# Antibody variants against a helical face of a CRISPR-associated protein

The binder covers a mostly helical surface of a CRISPR-associated protein from Bacillota. One helix supplies most of the site, with a nonpolar middle flanked by acidic residues and histidines, and a second helix forms its edge. The binder is an antibody Fv, with heavy chain (HC) and light chain (LC) variable domains. All structures and shifts in binding described here are computed, not measured.

Target sequence: MFINFSNHPHALWSAEQQTAAQRYGTVVDLAFPAIDPAADEAALDSLATVYADHILHLNPDAVLCQGECTFVYRVVQRLEAAGIPTLAACSRRKSQETTYPDGSTLKRSIFAFAGFRRYGSP

Starting design: VH: QVQLVQSGAEVKKPGASVKVSCKASGYTFTYTLINWMRQAPGQGLEWMGWIFQPNALITYADKFQGRVTFTLDTSISTAYMELSRLRSDDTAVYYCARSVYGSTFYIAYWGQGTLVTVSS VL: DVVMTQSPLSLPVTLGQPASISCRSSQSLLNFRGINVLHWYLQKPGQSPQLLIYLASNRASGVPDRFSGSGSGTDFTLKISRVEAEDVGVYYCMQNVYYPYTFGQGTKLEIK

The predicted pose of the binder on its target:
Amino acid sequence: MFINFSNHPHALWSAEQQTAAQRYGTVVDLAFPAIDPAADEAALDSLATVYADHILHLNPDAVLCQGECTFVYRVVQRLEAAGIPTLAACSRRKSQETTYPDGSTLKRSIFAFAGFRRYGSP
Amino acid sequence: QVQLVQSGAEVKKPGASVKVSCKASGYTFTYTLINWMRQAPGQGLEWMGWIFQPNALITYADKFQGRVTFTLDTSISTAYMELSRLRSDDTAVYYCARSVYGSTFYIAYWGQGTLVTVSS
Amino acid sequence: DVVMTQSPLSLPVTLGQPASISCRSSQSLLNFRGINVLHWYLQKPGQSPQLLIYLASNRASGVPDRFSGSGSGTDFTLKISRVEAEDVGVYYCMQNVYYPYTFGQGTKLEIK
């Protein structure tokens, strides 16, 4: 089982990202909670305990954990301490240029999946 | 002041289902963690599981997995526990209880209890 | 499952005397942060349980200072410095480190 603990449902991932996650097992979404900017550190520790304990009870092979940094750090600490590989999605910046029929151009950055990286391997 | 008010006592036959409600008031915390416990007559306390908002995360104790369902209606601040395929040994007082946080969540506020009697 | 063992199971006490209740867990109750996740509840006759002590040693709001909790890891103690008539009931320890959450068998405190 691969748990997607992020704010981006796996159905919306690129085929490359879906294939990379499926190497670990069936992908299951766990919706990432909204983190109150006014929450104190004790509230974040309590919230991270609830989510980490829930995730551990599911006994996943790997977890993608990506979102609000201070909360993610707390969840990752708990999952990695329990030996669960916890990952972030790496992206590569690509330039895309669009030429319109009038000859004008638009240049923008597109981010493409480049692989998973583990937060803290043993 | 946080208060949990449960639905009234119920008498059921074996094989039936029961649904207990738990209405919360005075709630001041950002997160809601509702635990369910039961206590058979003259016996100790047994944890059945919890439901957590946001995301309606649920954990059932293995003993009740497949027979118990927790739901939460946030619009009326009401949690529900449904226990199916009732047996005579399910006769107990059922409690809802709300956790608060302080470095981790801990059970702090209990409802008044709901007696469920299962008899032929 | 984590087994929570209370001692004694029956505790007759003279008014004004101290009381002590032991709770032992089959596994350490220290969490990731080194916090003891062990709580004490009192169920007075005909009432629902009420929180006395959370996280081993913190008194809940409104709990008299004659109640204190101590211990770490696997061994915990609830103490009542001077027992009053209102302290009658069944005392439970409870852990929520490991699923399923488990309670001790209870200690029935009675005035003799």

Numbering runs sequentially along each chain and follows no antibody scheme. Binder residues carry HC or LC, and unprefixed residues belong to the target.

In the starting model, HC Tyr31, HC Phe52 and HC Phe105 cover the patch around target Leu47 and Val50. LC Tyr99 lies against Asp53 and His57, and LC Phe32 reaches the second helix. Each step makes one change to the running best, initially this design.

## CDR-H2 along the main helix

Step 1, HC N55M, comes out behind in the prediction. HC Asn55 hydrogen-bonds to target Tyr51, whereas the methionine variant cannot be placed reliably. Giving up a short polar amide for a long nonpolar side chain probably costs that bond.

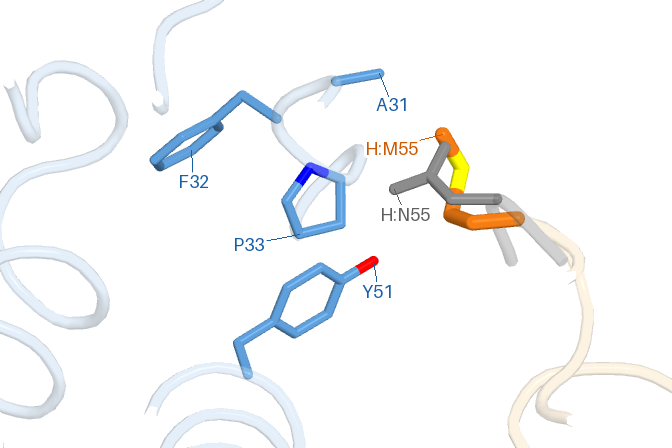
HC N55M, laid onto the earlier pose near target Phe32, Pro33 and Tyr51, with the old side chain in gray, the new one in orange and target residues in blue. In every panel, a dashed line is a polar contact in that particular model; the text follows the consensus of the predictions, so the two can differ.

Step 2, HC L57I, is predicted to destabilize the complex severely. HC Leu57 rests against Tyr51 and His54, and with isoleucine the model finds no dependable arrangement. The two side chains match in size and hydrophobicity, so the likely problem is shape, as isoleucine branches closer to the backbone.

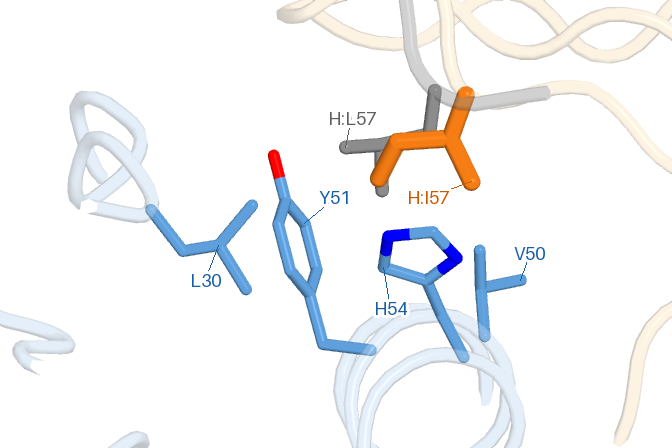
HC L57I beside target Leu30, Val50, Tyr51 and His54.

With HC F52G in step 3, the design is far less likely to bind, by the model. The ring of HC Phe52 spans Leu47, Val50 and Tyr51. Glycine presumably leaves that patch uncovered and loosens the loop, though its pose is too uncertain to tell.

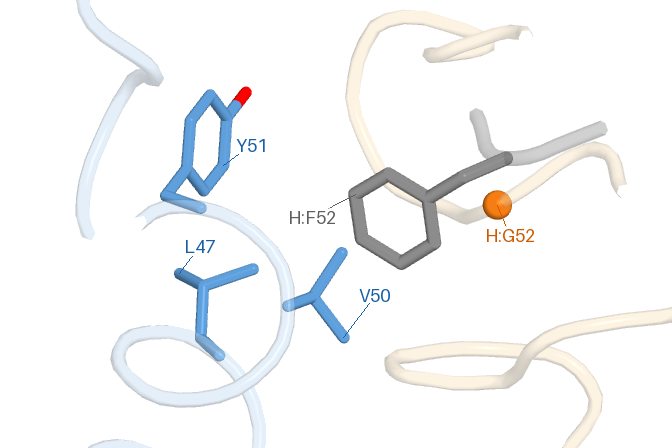
HC F52G with target Leu47, Val50 and Tyr51.

Step 4, HC N55L, is computed to be strongly unfavorable, and no trustworthy pose emerges. Leucine is close to asparagine in size, but its side chain cannot hydrogen-bond to Tyr51. Together with methionine, it suggests that polarity matters here. The starting design remains the running best.

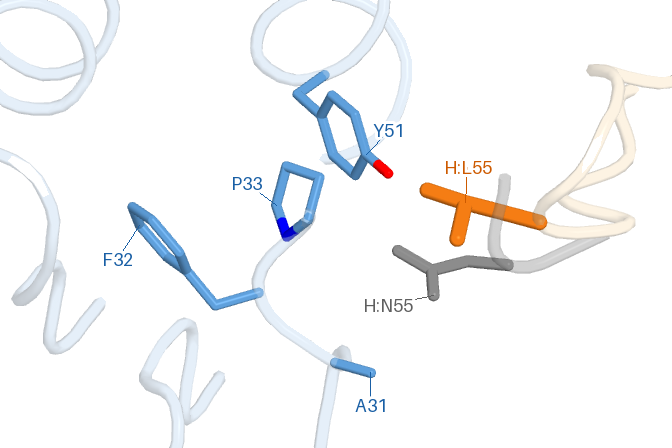
HC N55L, overlaid on the earlier pose near target Phe32, Pro33 and Tyr51.

In step 5, HC I58T, the modelled interface improves. HC Ile58 only grazes His54, while threonine makes a backbone hydrogen bond to it. The pose shifts: HC Thr59 meets His57, HC Tyr60 gains a backbone hydrogen bond to that histidine, and HC Tyr101 reaches Asp45. Since these bonds involve backbone, the smaller, more polar side chain may act by letting the strand settle differently. This variant becomes the running best.

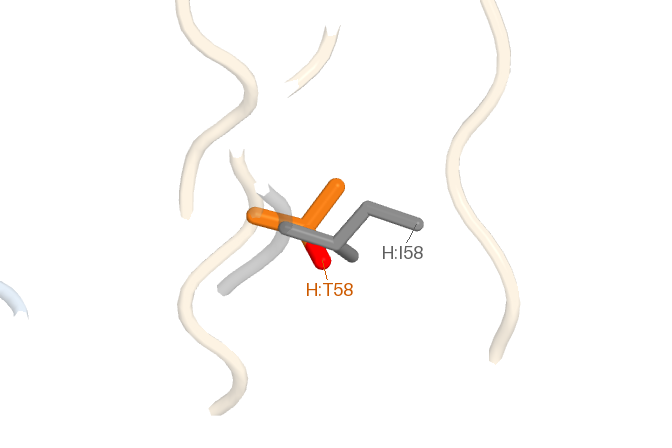
HC I58T, with no target residue near enough to be drawn.

## The nonpolar patch and its polar flanks

Step 6, LC Y99F, leaves predicted binding about the same and is not kept. Either ring at this CDR-L3 position lies against Asp53 and His57, so the tyrosine hydroxyl appears to add little.

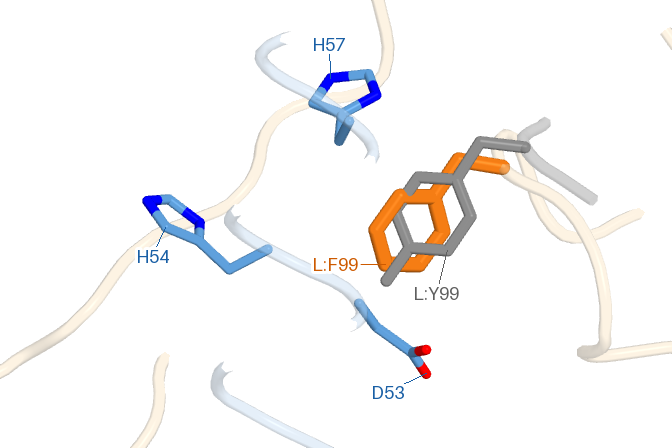
LC Y99F beside target Asp53, His54 and His57.

Step 7, HC F52A, falls far behind in the prediction. In the running best, HC Phe52 covers Leu47 and Val50, and the alanine variant has no well-defined placement. Alanine lacks glycine's extra flexibility, which points to lost side-chain surface as their shared problem.

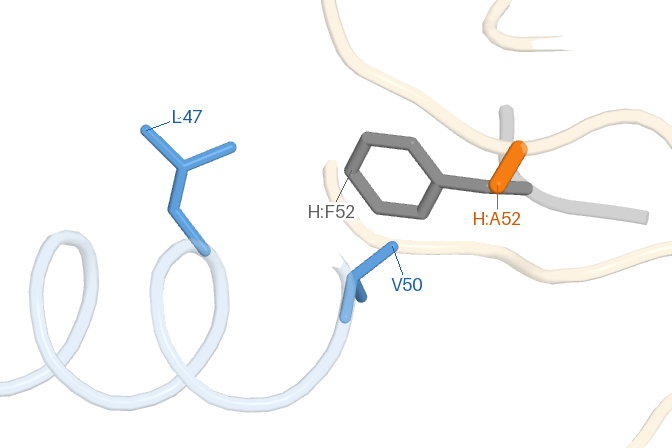
HC F52A with target Leu47 and Val50.

The change in step 8, HC T59A, is computed to be roughly neutral. HC Thr59 hydrogen-bonds to His54 and touches His57, while alanine only brushes His54. The HC Tyr60 backbone bond also goes, but HC Tyr101 gains a hydrogen bond to Thr49, which may compensate. The running best keeps threonine.

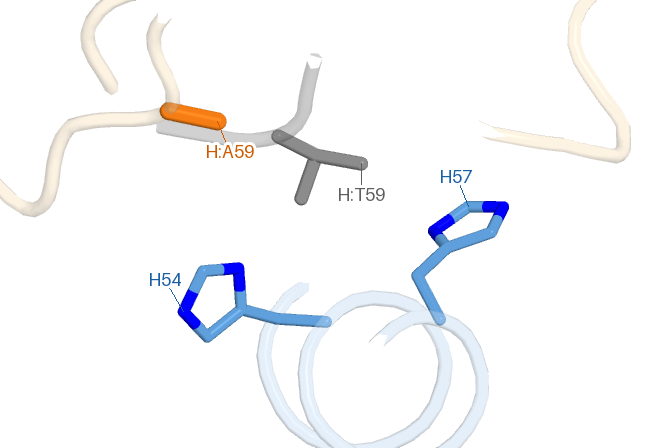
HC T59A near target His54 and His57.

Step 9, HC L57K, makes binding much less likely, by the model, and leaves the pose unresolved. Lysine brings a flexible, charged side chain to the place where leucine fits against Tyr51 and His54. Partly burying that charge would probably be costly.

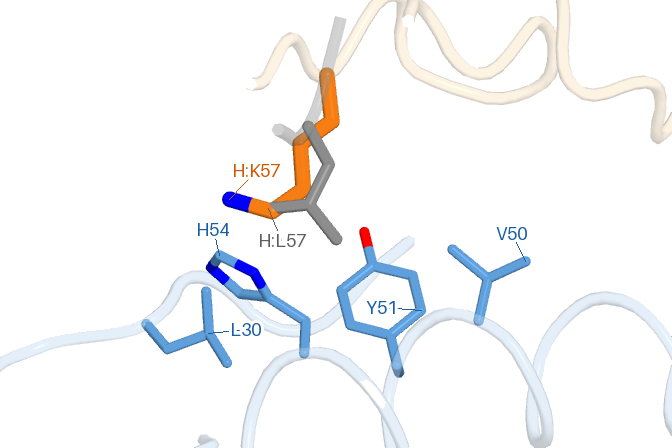
HC L57K among target Leu30, Val50, Tyr51 and His54.

Step 10, LC R33H, comes out level in the prediction. In CDR-L1, LC Arg33 forms a salt bridge with Asp45 but sits near the like charge of Arg78. Histidine gives up the bridge and scarcely reaches Arg78, so lost attraction and relieved repulsion may cancel. Elsewhere, HC Tyr101 gains a bond to Thr49, while the backbone bonds of HC Thr58 and HC Tyr60 and the contact of LC Tyr99 with Asp53 disappear. Arginine stays.

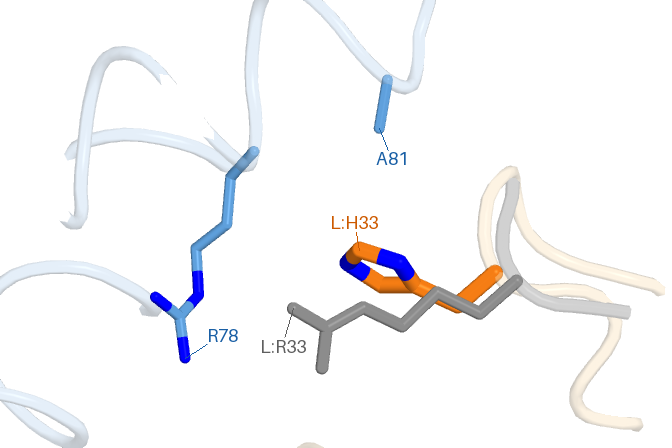
LC R33H near target Arg78 and Ala81, with the old binder laid onto the new pose.

Step 11, LC Y99H, is predicted to stabilize the complex. Histidine keeps tyrosine's contact with Asp53 and His57 and adds hydrogen bonds to both. Its compact ring can donate and accept such bonds, which seems to suit this polar pair. HC Trp50 also gains contact and a hydrogen bond with Asp53, and HC Leu33 now meets Val50. The change joins HC I58T in the running best.

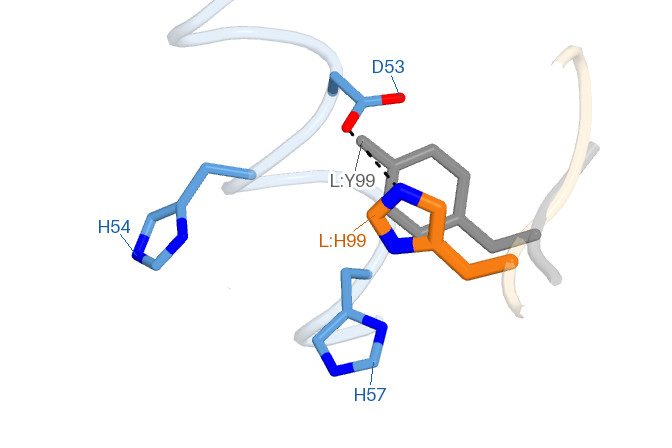
LC Y99H with target Asp53, His54 and His57.

Step 12, HC L57A, is computed to be highly unfavorable. No reliable pose is available, but alanine is probably too short to reach Tyr51 and His54 as leucine does. Taken with isoleucine and lysine, it suggests that this position needs the length, shape and nonpolar character of leucine together.

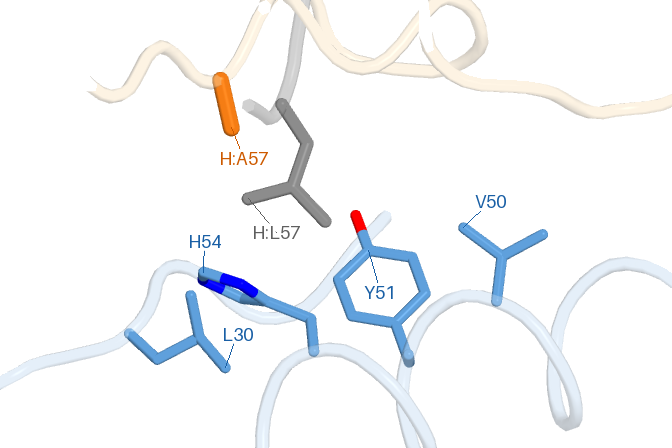
HC L57A beside target Leu30, Val50, Tyr51 and His54.

With HC W50F in step 13, the modelled interface deteriorates sharply. HC Trp50, in CDR-H2, lies across Val50, Asp53 and His54 and hydrogen-bonds to Asp53. Phenylalanine, smaller and lacking the indole NH, retains only Val50, and HC Leu33 loses its own contact there. New contact between HC Asn55 and Tyr51 and a hydrogen bond from HC Asp62 to His57 apparently cannot make up the loss.

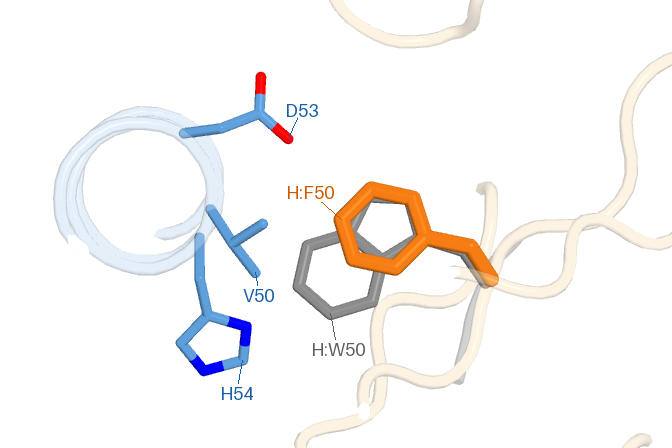
HC W50F with target Val50, Asp53 and His54.

Step 14, HC F52R, is predicted to destabilize the complex greatly, and the variant cannot be positioned with confidence. Arginine offers bulk, but its charge is a poor match for Leu47 and Val50, where the phenyl ring sits. Size alone therefore seems insufficient. The running best is still the step 11 design.

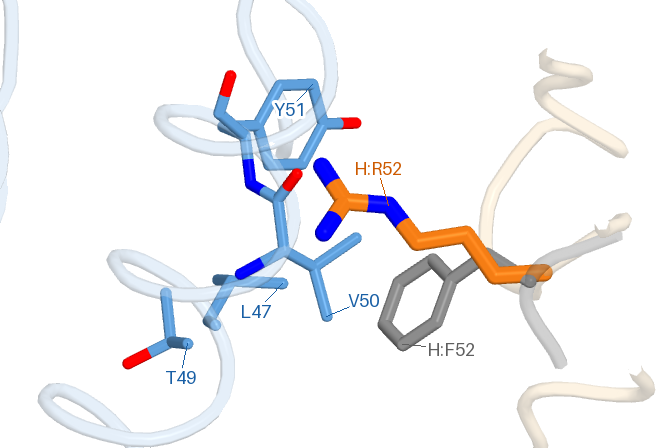
HC F52R, overlaid on the earlier pose with target Leu47, Thr49, Val50 and Tyr51.

## Around the rim of the site

Step 15, LC F32E, comes out behind in the prediction and is dropped. LC Phe32 leans on Arg78 and Ala81 in the second helix. Glutamate keeps both contacts and adds a salt bridge to Arg78, while HC Tyr31 loses touch with Leu47. An ion pair at the edge, competing with water, may be worth less than the aromatic surface it replaces.

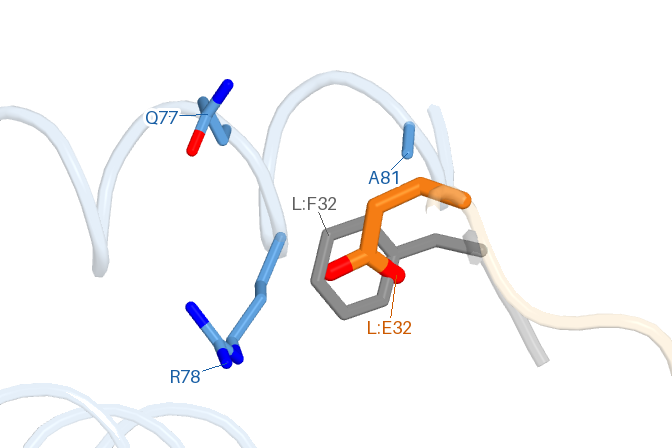
LC F32E beside target Gln77, Arg78 and Ala81.

Step 16, HC P54Y, is computed to be favorable and enters the running best. HC Pro54, in CDR-H2, has no consistent contact with the target, and tyrosine only skims Ala34 in a target loop. So light a contact does not explain the gain. Removing proline's backbone constraint is one possible cause.

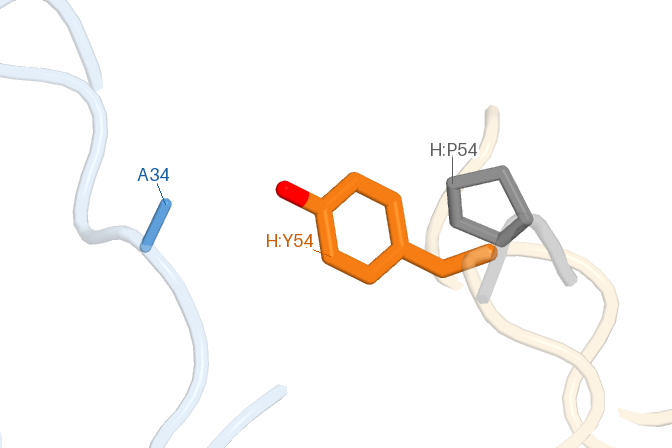
HC P54Y near target Ala34.

Step 17, LC H99Y, leaves the design less likely to bind, by the model. Tyrosine still touches Asp53 and His57 but lacks histidine's hydrogen bonds to them. Asp53 also loses its contact and bond with HC Trp50 and its bond with LC Tyr101. This mirrors step 11 and supports a polar network that depends on LC His99, which is retained.

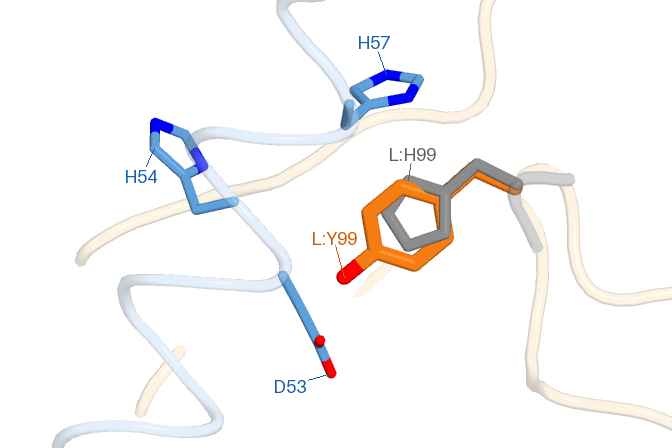
LC H99Y beside target Asp53, His54 and His57.

## The whole interface

The overall best is the step 16 design, carrying HC P54Y, HC I58T and LC Y99H. It comes out far ahead of the start in the prediction, with a confidently modelled interface.

Final design: VH: QVQLVQSGAEVKKPGASVKVSCKASGYTFTYTLINWMRQAPGQGLEWMGWIFQYNALTTYADKFQGRVTFTLDTSISTAYMELSRLRSDDTAVYYCARSVYGSTFYIAYWGQGTLVTVSS VL: DVVMTQSPLSLPVTLGQPASISCRSSQSLLNFRGINVLHWYLQKPGQSPQLLIYLASNRASGVPDRFSGSGSGTDFTLKISRVEAEDVGVYYCMQNVYHPYTFGQGTKLEIK

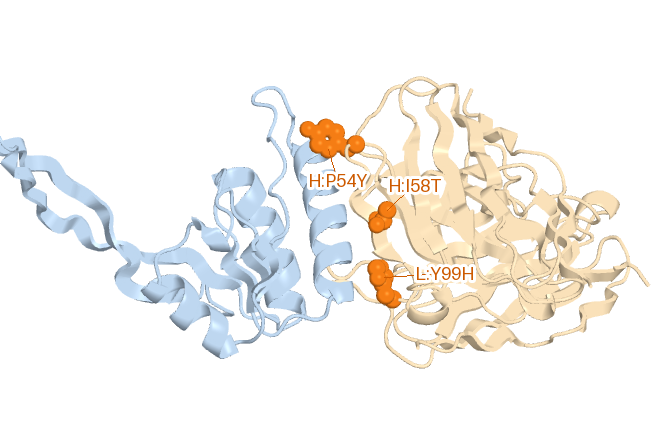
The final complex, with the target in pale blue, the binder in pale orange and side chains that differ from the start as orange spheres.

Over the middle of the main helix, the predictions favor closely fitted hydrophobic side chains: HC Phe52 on Leu47 and Val50, HC Leu57 against Tyr51 and His54, and HC Trp50 reaching from Val50 to a hydrogen bond with Asp53. HC Tyr31, HC Leu33, HC Tyr101 and HC Phe105 extend this cover, though no step varies them.

Around that core, they favor compact polar residues: HC Asn55 for Tyr51, LC His99 for Asp53 and His57, and HC Thr58 in the strand that bonds to His54 and His57. At the rim they prefer LC Phe32 to glutamate and HC Tyr54 to proline, while HC T59A and LC R33H are tolerated.

By the model, the changes to avoid are shrinking the core side chains, putting charge among them, moving the branch point of HC Leu57 and making HC Asn55 nonpolar. An added salt bridge at the edge does not by itself ensure better predicted binding.